Shaping a nanobody against an arginine repressor

How can a nanobody cover greasy helices while also satisfying the polar backbone and charged side chains beside them? That is the problem posed by this site on an arginine repressor from metagenomes. Every structure and every verdict on binding here is computed, not measured.

Target: MTSFDYAQNIVVLRTMPGLASAACAAIDGMEISGLVGSLAGDDTAILIMRDTGMAESFCSEIHKML

Starting nanobody: QVQLQESGGGLVQAGGSLRLSCAASGSTSLILQNGWYRQAPGKQRELLASITFFGKTKYADSVKDRFTISRDNAKNTVYLQINSLKPEDTAVYYCNSLAFGPALEVGEYWGQGTQVTVSS

Co-folded model of the target and the binder:
Amino acid sequence: MTSFDYAQNIVVLRTMPGLASAACAAIDGMEISGLVGSLAGDDTAILIMRDTGMAESFCSEIHKML
Amino acid sequence: QVQLQESGGGLVQAGGSLRLSCAASGSTSLILQNGWYRQAPGKQRELLASITFFGKTKYADSVKDRFTISRDNAKNTVYLQINSLKPEDTAVYYCNSLAFGPALEVGEYWGQGTQVTVSS
Repeated sequence: MTSFDYAQNIVVLRTMPGLASAACAAIDGMEISGLVGSLAGDDTAILIMRDTGMAESFCSEIHKML
Repeated sequence: QVQLQESGGGLVQAGGSLRLSCAASGSTSLILQNGWYRQAPGKQRELLASITFFGKTKYADSVKDRFTISRDNAKNTVYLQINSLKPEDTAVYYCNSLAFGPALEVGEYWGQGTQVTVSS
């Protein structure tokens, strides 16, 4: 697993040390409709999506842009 | 790697304006947010403005009526319009990107900076 993946409705993002809160703030600013909320650690952010399909779609969209 | 290059700085008289540019290049990446910062000698680096991928902006109170951040997605370039410049605005101005890097990890990337000098 690389720097992001999902389990059920939970998306996990990896960041460089200290950047998880900035990543969450930026993602919140995108106003993604399926995003219920997020939690930032130091190098890891957790996004709670409304359902598994939305978590999978978020990860799929990131892969397509990379 | 995301590579950032600032330009548009220089010497300007008080009351003048400049448009700073920050061009991004390198490997394919998804940019979550761009920011403009400045640092005067002996002071801490200060966040001035930020813009998310979809265009939501935020500004520091000290500059919100004079500075405008914008983004041209086609040119992969972020701008900072800085108006009504004062000698206190003299600093090195840096852009940054919060973006997915080649390892698919969110990182923070900085330019080398562009000098803005405001004379009275």

Each candidate is built on the incumbent, the best design so far, with swaps in the nanobody's binding loops, CDR1 to CDR3.

1. What does L104M+V106F do in CDR3, where Leu104 meets target Ser3 and Leu66, and Val106 touches target Thr15 while hydrogen-bonding, backbone to backbone, with Arg14 and Met16? Result: Predicted affinity decreases. The candidate cannot be placed reliably; perhaps the ring crowds the backbone pairing.

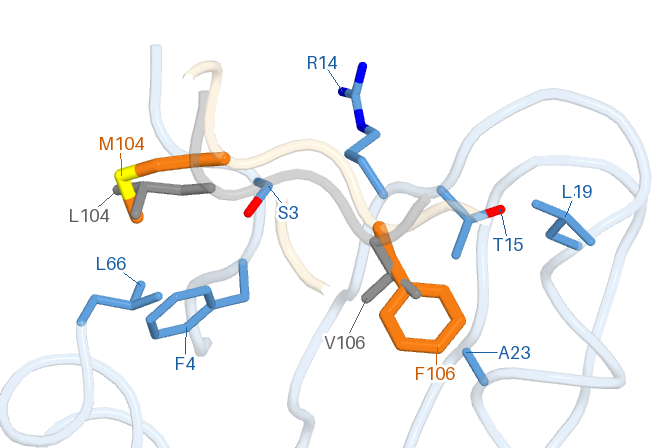
L104M+V106F near target Ser3, Arg14 and Leu66, with old side chains gray, new ones orange and target residues blue. Dashes in these pictures mark polar contacts in a single prediction; only those that persist from model to model count as bonds in the text.

2. How does S29R+E105R fare, when CDR1's Ser29 grazes target Leu66 and CDR3's Glu105 lies against target Arg14 and Thr15? Result: It is predicted to bind better and becomes the incumbent. Arg29 finds no steady partner, while Arg105 adds target Met16 and a hydrogen bond to Thr15's backbone. These gains may outweigh the like charge of target Arg14 and Leu104's lost bond to target Ser3.

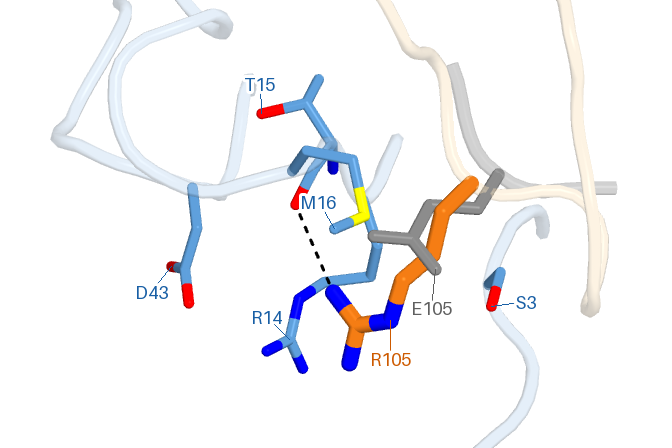
E105R beside target Arg14, Thr15 and Met16.

3. What if R105D+V106W changes both neighbors along target Arg14 to Met16? Result: A far weaker binder is expected, with no dependable placement. Aspartate should complement target Arg14 in charge, so tryptophan's bulk or the loss of arginine's reach seems likelier to blame.

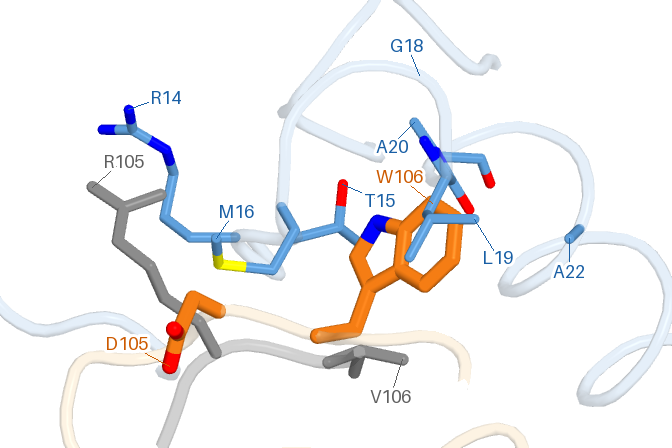
R105D+V106W laid onto the incumbent's pose, near target Arg14 and Leu19.

4. And A103K+R105F, where CDR3's Ala103 bonds through its backbone to target Ser3, and Arg105 bonds to target Thr15? Result: The calculation disfavors it. Lys103 keeps its bond. Phe105 touches target Ser3 and Arg14 to Met16, but its ring cannot donate a hydrogen bond, a plausible cost.

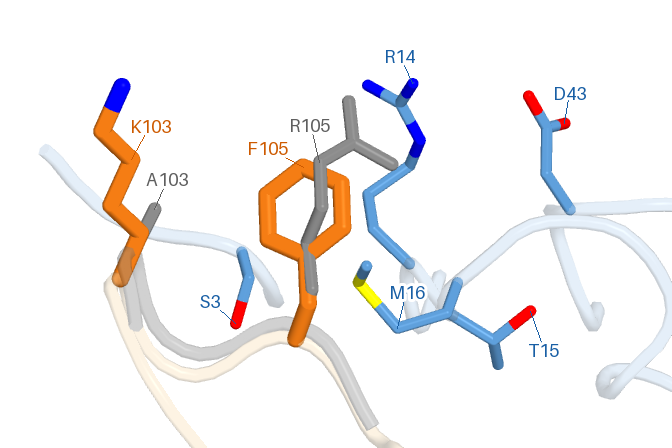
A103K+R105F near target Ser3 and Thr15.

5. What follows from K56M+V106S, given CDR2's Lys56 salt bridge to target Glu31 and Val106's contact with target Thr15? Result: Predicted affinity decreases sharply, and the binding geometry is uncertain. Methionine cannot form a salt bridge and serine offers less nonpolar surface than valine; either could matter.

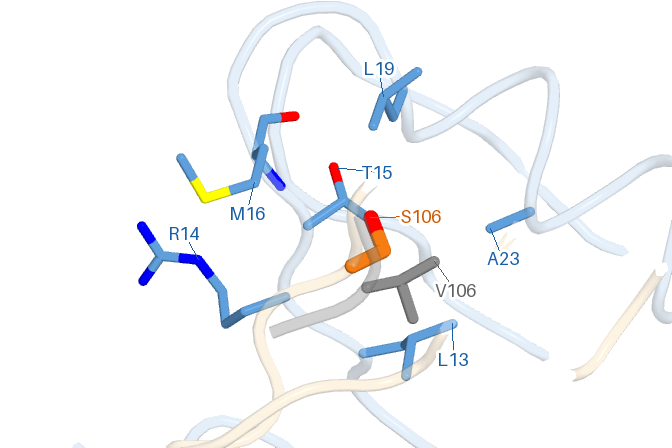
V106S laid onto the incumbent's pose, near target Thr15 and Ala23.

6. What about L98P+G107L in CDR3, where Leu98 rests on target Ala22 and Gly107 brushes target Met16 and Leu19? Result: It is strongly disfavored by the calculation. No trustworthy complex emerges. Adding proline and removing glycine both restrict the backbone, which may distort the loop.

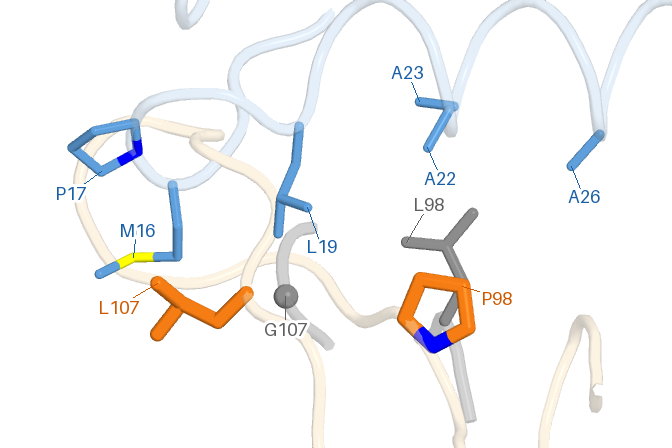
L98P+G107L laid onto the incumbent's pose, near target Leu19 and Ala22.

7. CDR3's Phe100 nestles against target Leu13, Ile62 and Leu66, and Gly107 skims target Leu19; what does F100S+G107D do? Result: The candidate is predicted to bind far worse, and its contacts are unresolved. Polar replacements probably suit these greasy surroundings poorly.

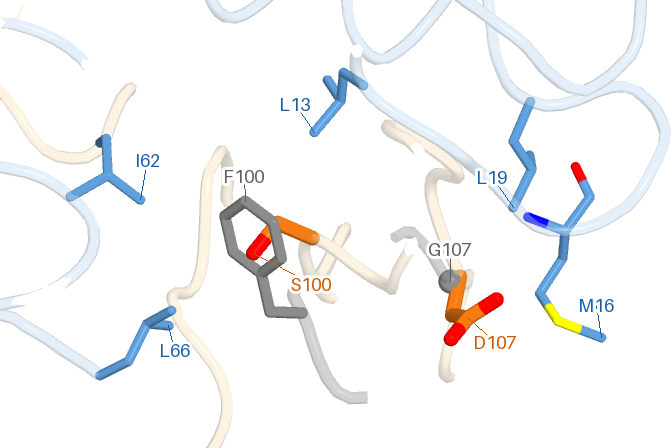
F100S+G107D laid onto the incumbent's pose, near target Leu13, Leu19 and Ile62.

8. How does F100L+R105L compare, replacing the ring against target Ile62 and the arginine bonded to target Thr15? Result: Predicted affinity decreases steeply, leaving no reliable arrangement. Leucine may underfill the ring's space, though the loss of arginine's hydrogen-bonding group confounds that reading.

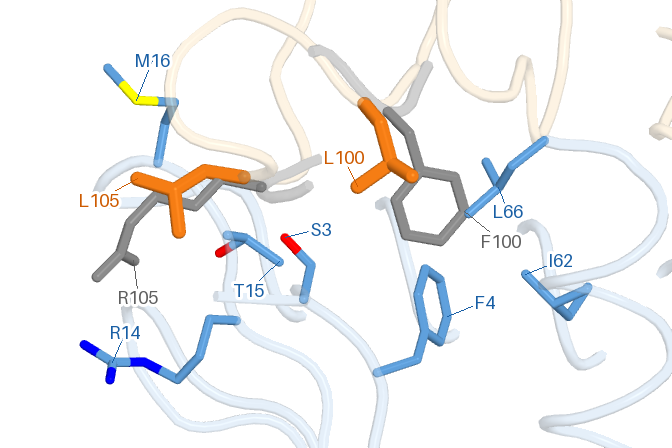
F100L+R105L near target Thr15, Ile62 and Leu66.

9. What comes of L30F+R105F, with CDR1's Leu30 against target Ile62 and Met65, and Arg105 along target Arg14 to Met16? Result: A weaker binder is expected. Phe30 keeps both partners and Leu104 regains its bond to target Ser3. Phe105, however, loses target Met16 and the Thr15 hydrogen bond, which may count for more.

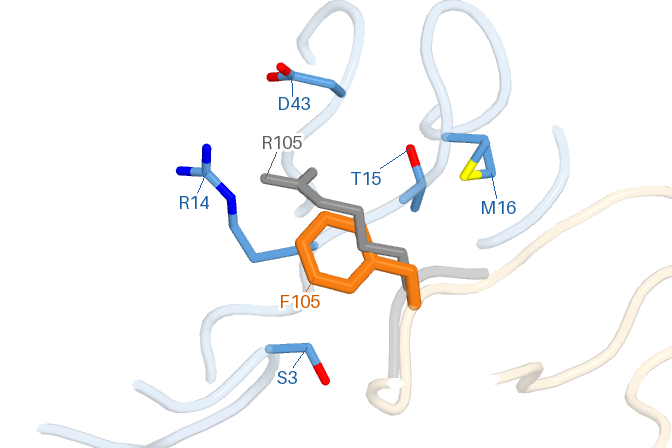
R105F beside target Ser3, Thr15 and Met16.

10. Suppose L30I+V106W alters the leucine on target Ile62 and Met65 and the valine on target Thr15: what then? Result: The calculation heavily disfavors it and yields no convincing fit. Tryptophan may be too large where the two backbones meet.

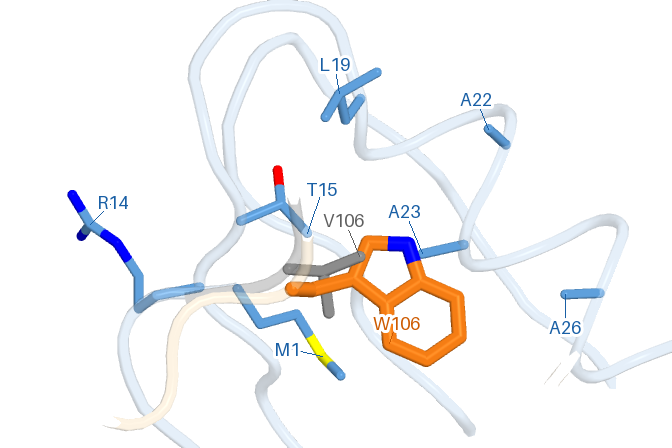
V106W near target Thr15, Leu19 and Ala23.

11. What is the effect of T28S+F53Y, when CDR1's Thr28 has no lasting contact and CDR2's Phe53 leans on target Met65? Result: Predicted affinity increases, and both swaps carry forward. Ser28 stays unengaged and Tyr53 keeps the same partner, so the contacts do not explain the gain.

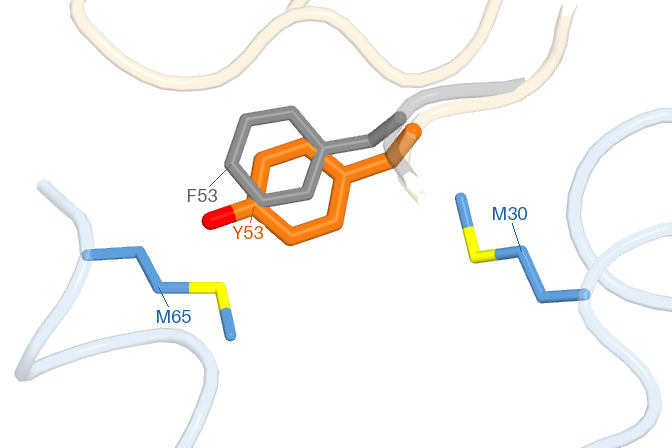
F53Y near target Met30 and Met65.

12. Where does L104F+R105Y lead, with Leu104 touching target Phe4 and Leu66, and Arg105 bonded to target Thr15? Result: It is predicted to bind worse. Both new residues make backbone bonds to target Ser3, and Phe104 adds target Thr2. But Tyr105 loses target Met16 and the Thr15 bond, while Tyr53 and Phe100 leave target Met65 and Phe4 respectively, suggesting a costly shift.

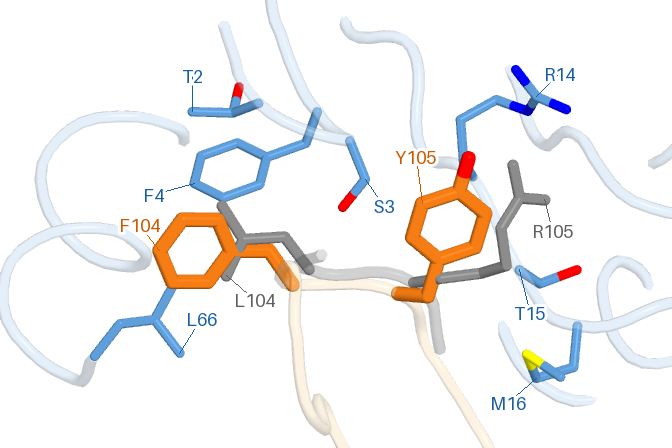
L104F+R105Y near target Ser3, Phe4 and Thr15.

13. And L30I+R105Y, now that Leu30 reaches target Ile62, Met65 and Leu66, with Arg105 still along target Arg14 to Met16? Result: Predicted affinity decreases. Ile30 loses target Leu66, and Val106 loses target Leu13. Tyr105 gains target Ser3 but gives up Met16 and the Thr15 bond. Looser packing or the missing bond could be responsible.

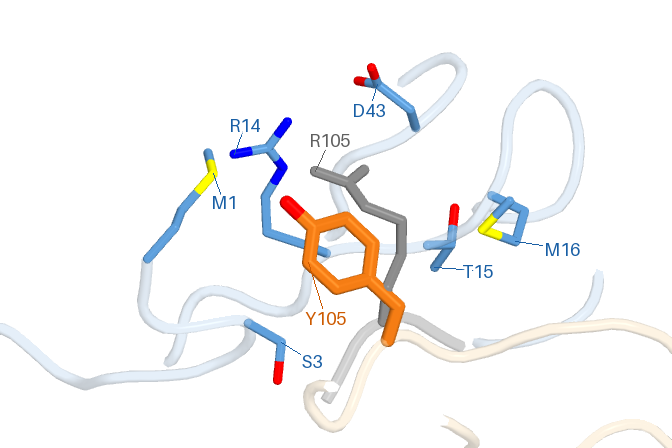
R105Y near target Ser3, Arg14 and Thr15.

14. What happens with F54K+L98I, where CDR2's Phe54 covers target Met30 and Leu98 meets target Ala22? Result: The calculation favors it, making it the incumbent. Lys54 retains target Met30, presumably through its hydrocarbon stem, and Ile98 only grazes target Ala22 and Ala26. Binder Leu32 gains target Ala26 and Ile27, so the benefit may be indirect.

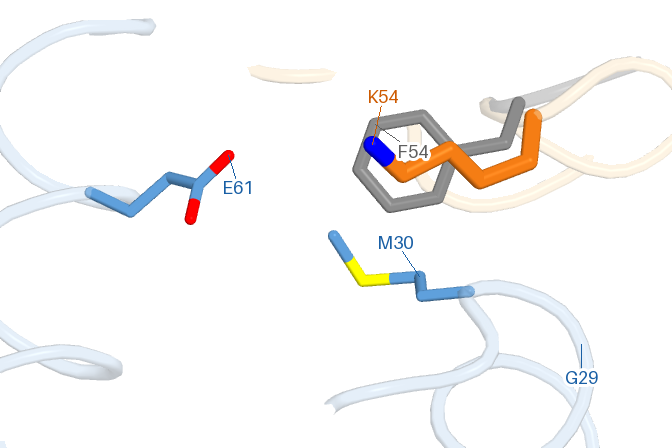
F54K near target Gly29, Met30 and Glu61.

15. How does R29F+R105Y fare, with Arg29 skimming target Leu66, and Arg105 bonded to target Thr15 near the positive Arg14? Result: It is expected to be a stronger binder, and both swaps stay. Phe29 merely brushes target Met65 and Leu66. Tyr105 lies along target Arg14 to Met16 and bonds to Met16's backbone, which it does not do in candidates 12 and 13. Phe100 trades target Phe4 and Leu66 for Ile27 and Phe58, Leu104 gains target Asp5, and Leu32 loses target Ile27. A hydrogen bond without charge repulsion may help, as may the repacking, but neither swap earns sole credit.

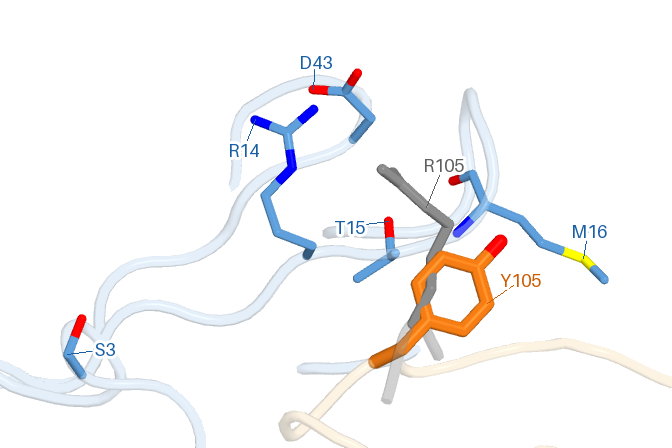
R105Y beside target Arg14, Thr15 and Met16.

16. What does P102Y+V106W bring, when CDR3's Pro102 grazes target Leu66 and Val106 sits against target Thr15 and Ala23? Result: The candidate is predicted to bind much worse and cannot be positioned with confidence. Crowding by tryptophan is again a plausible cause.

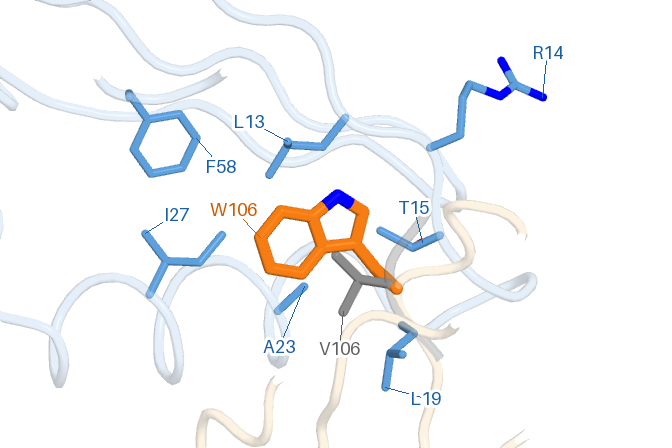
V106W laid onto the incumbent's pose, near target Thr15 and Ala23.

Candidate 15 is the best overall and is predicted to bind far better than the start. It carries T28S+S29F+F53Y+F54K+L98I+E105Y.

Final nanobody: QVQLQESGGGLVQAGGSLRLSCAASGSSFLILQNGWYRQAPGKQRELLASITYKGKTKYADSVKDRFTISRDNAKNTVYLQINSLKPEDTAVYYCNSIAFGPALYVGEYWGQGTQVTVSS

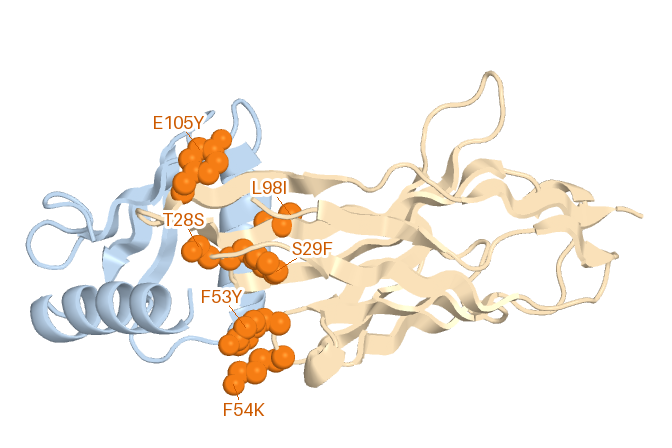
The final complex, target pale blue and binder pale orange, with side chains that differ from the start as orange spheres.

So what does this target want? The predictions favor a CDR3 that combines backbone pairing with nonpolar packing: compact Val106 paired with target Arg14 and Met16, aromatic Phe100 among target Leu13, Ile27, Phe58 and Ile62, and aliphatic Leu104 and Ile98 against target Ile62 and Ala22 respectively. At binder position 105, they favor arginine or tyrosine in settings where it hydrogen-bonds to the backbone of target Thr15 or Met16. Around this core, binder Leu30 covers target Met65, while binder Leu32, Tyr53 and Lys54 offer hydrocarbon surface to target Met30.

The predictions disfavor candidates with a ring or serine at binder position 106, a smaller residue at 100, proline at 98, or leucine or aspartate in place of Gly107. Because every swap comes with a partner, these preferences remain inferences, best supported at Val106.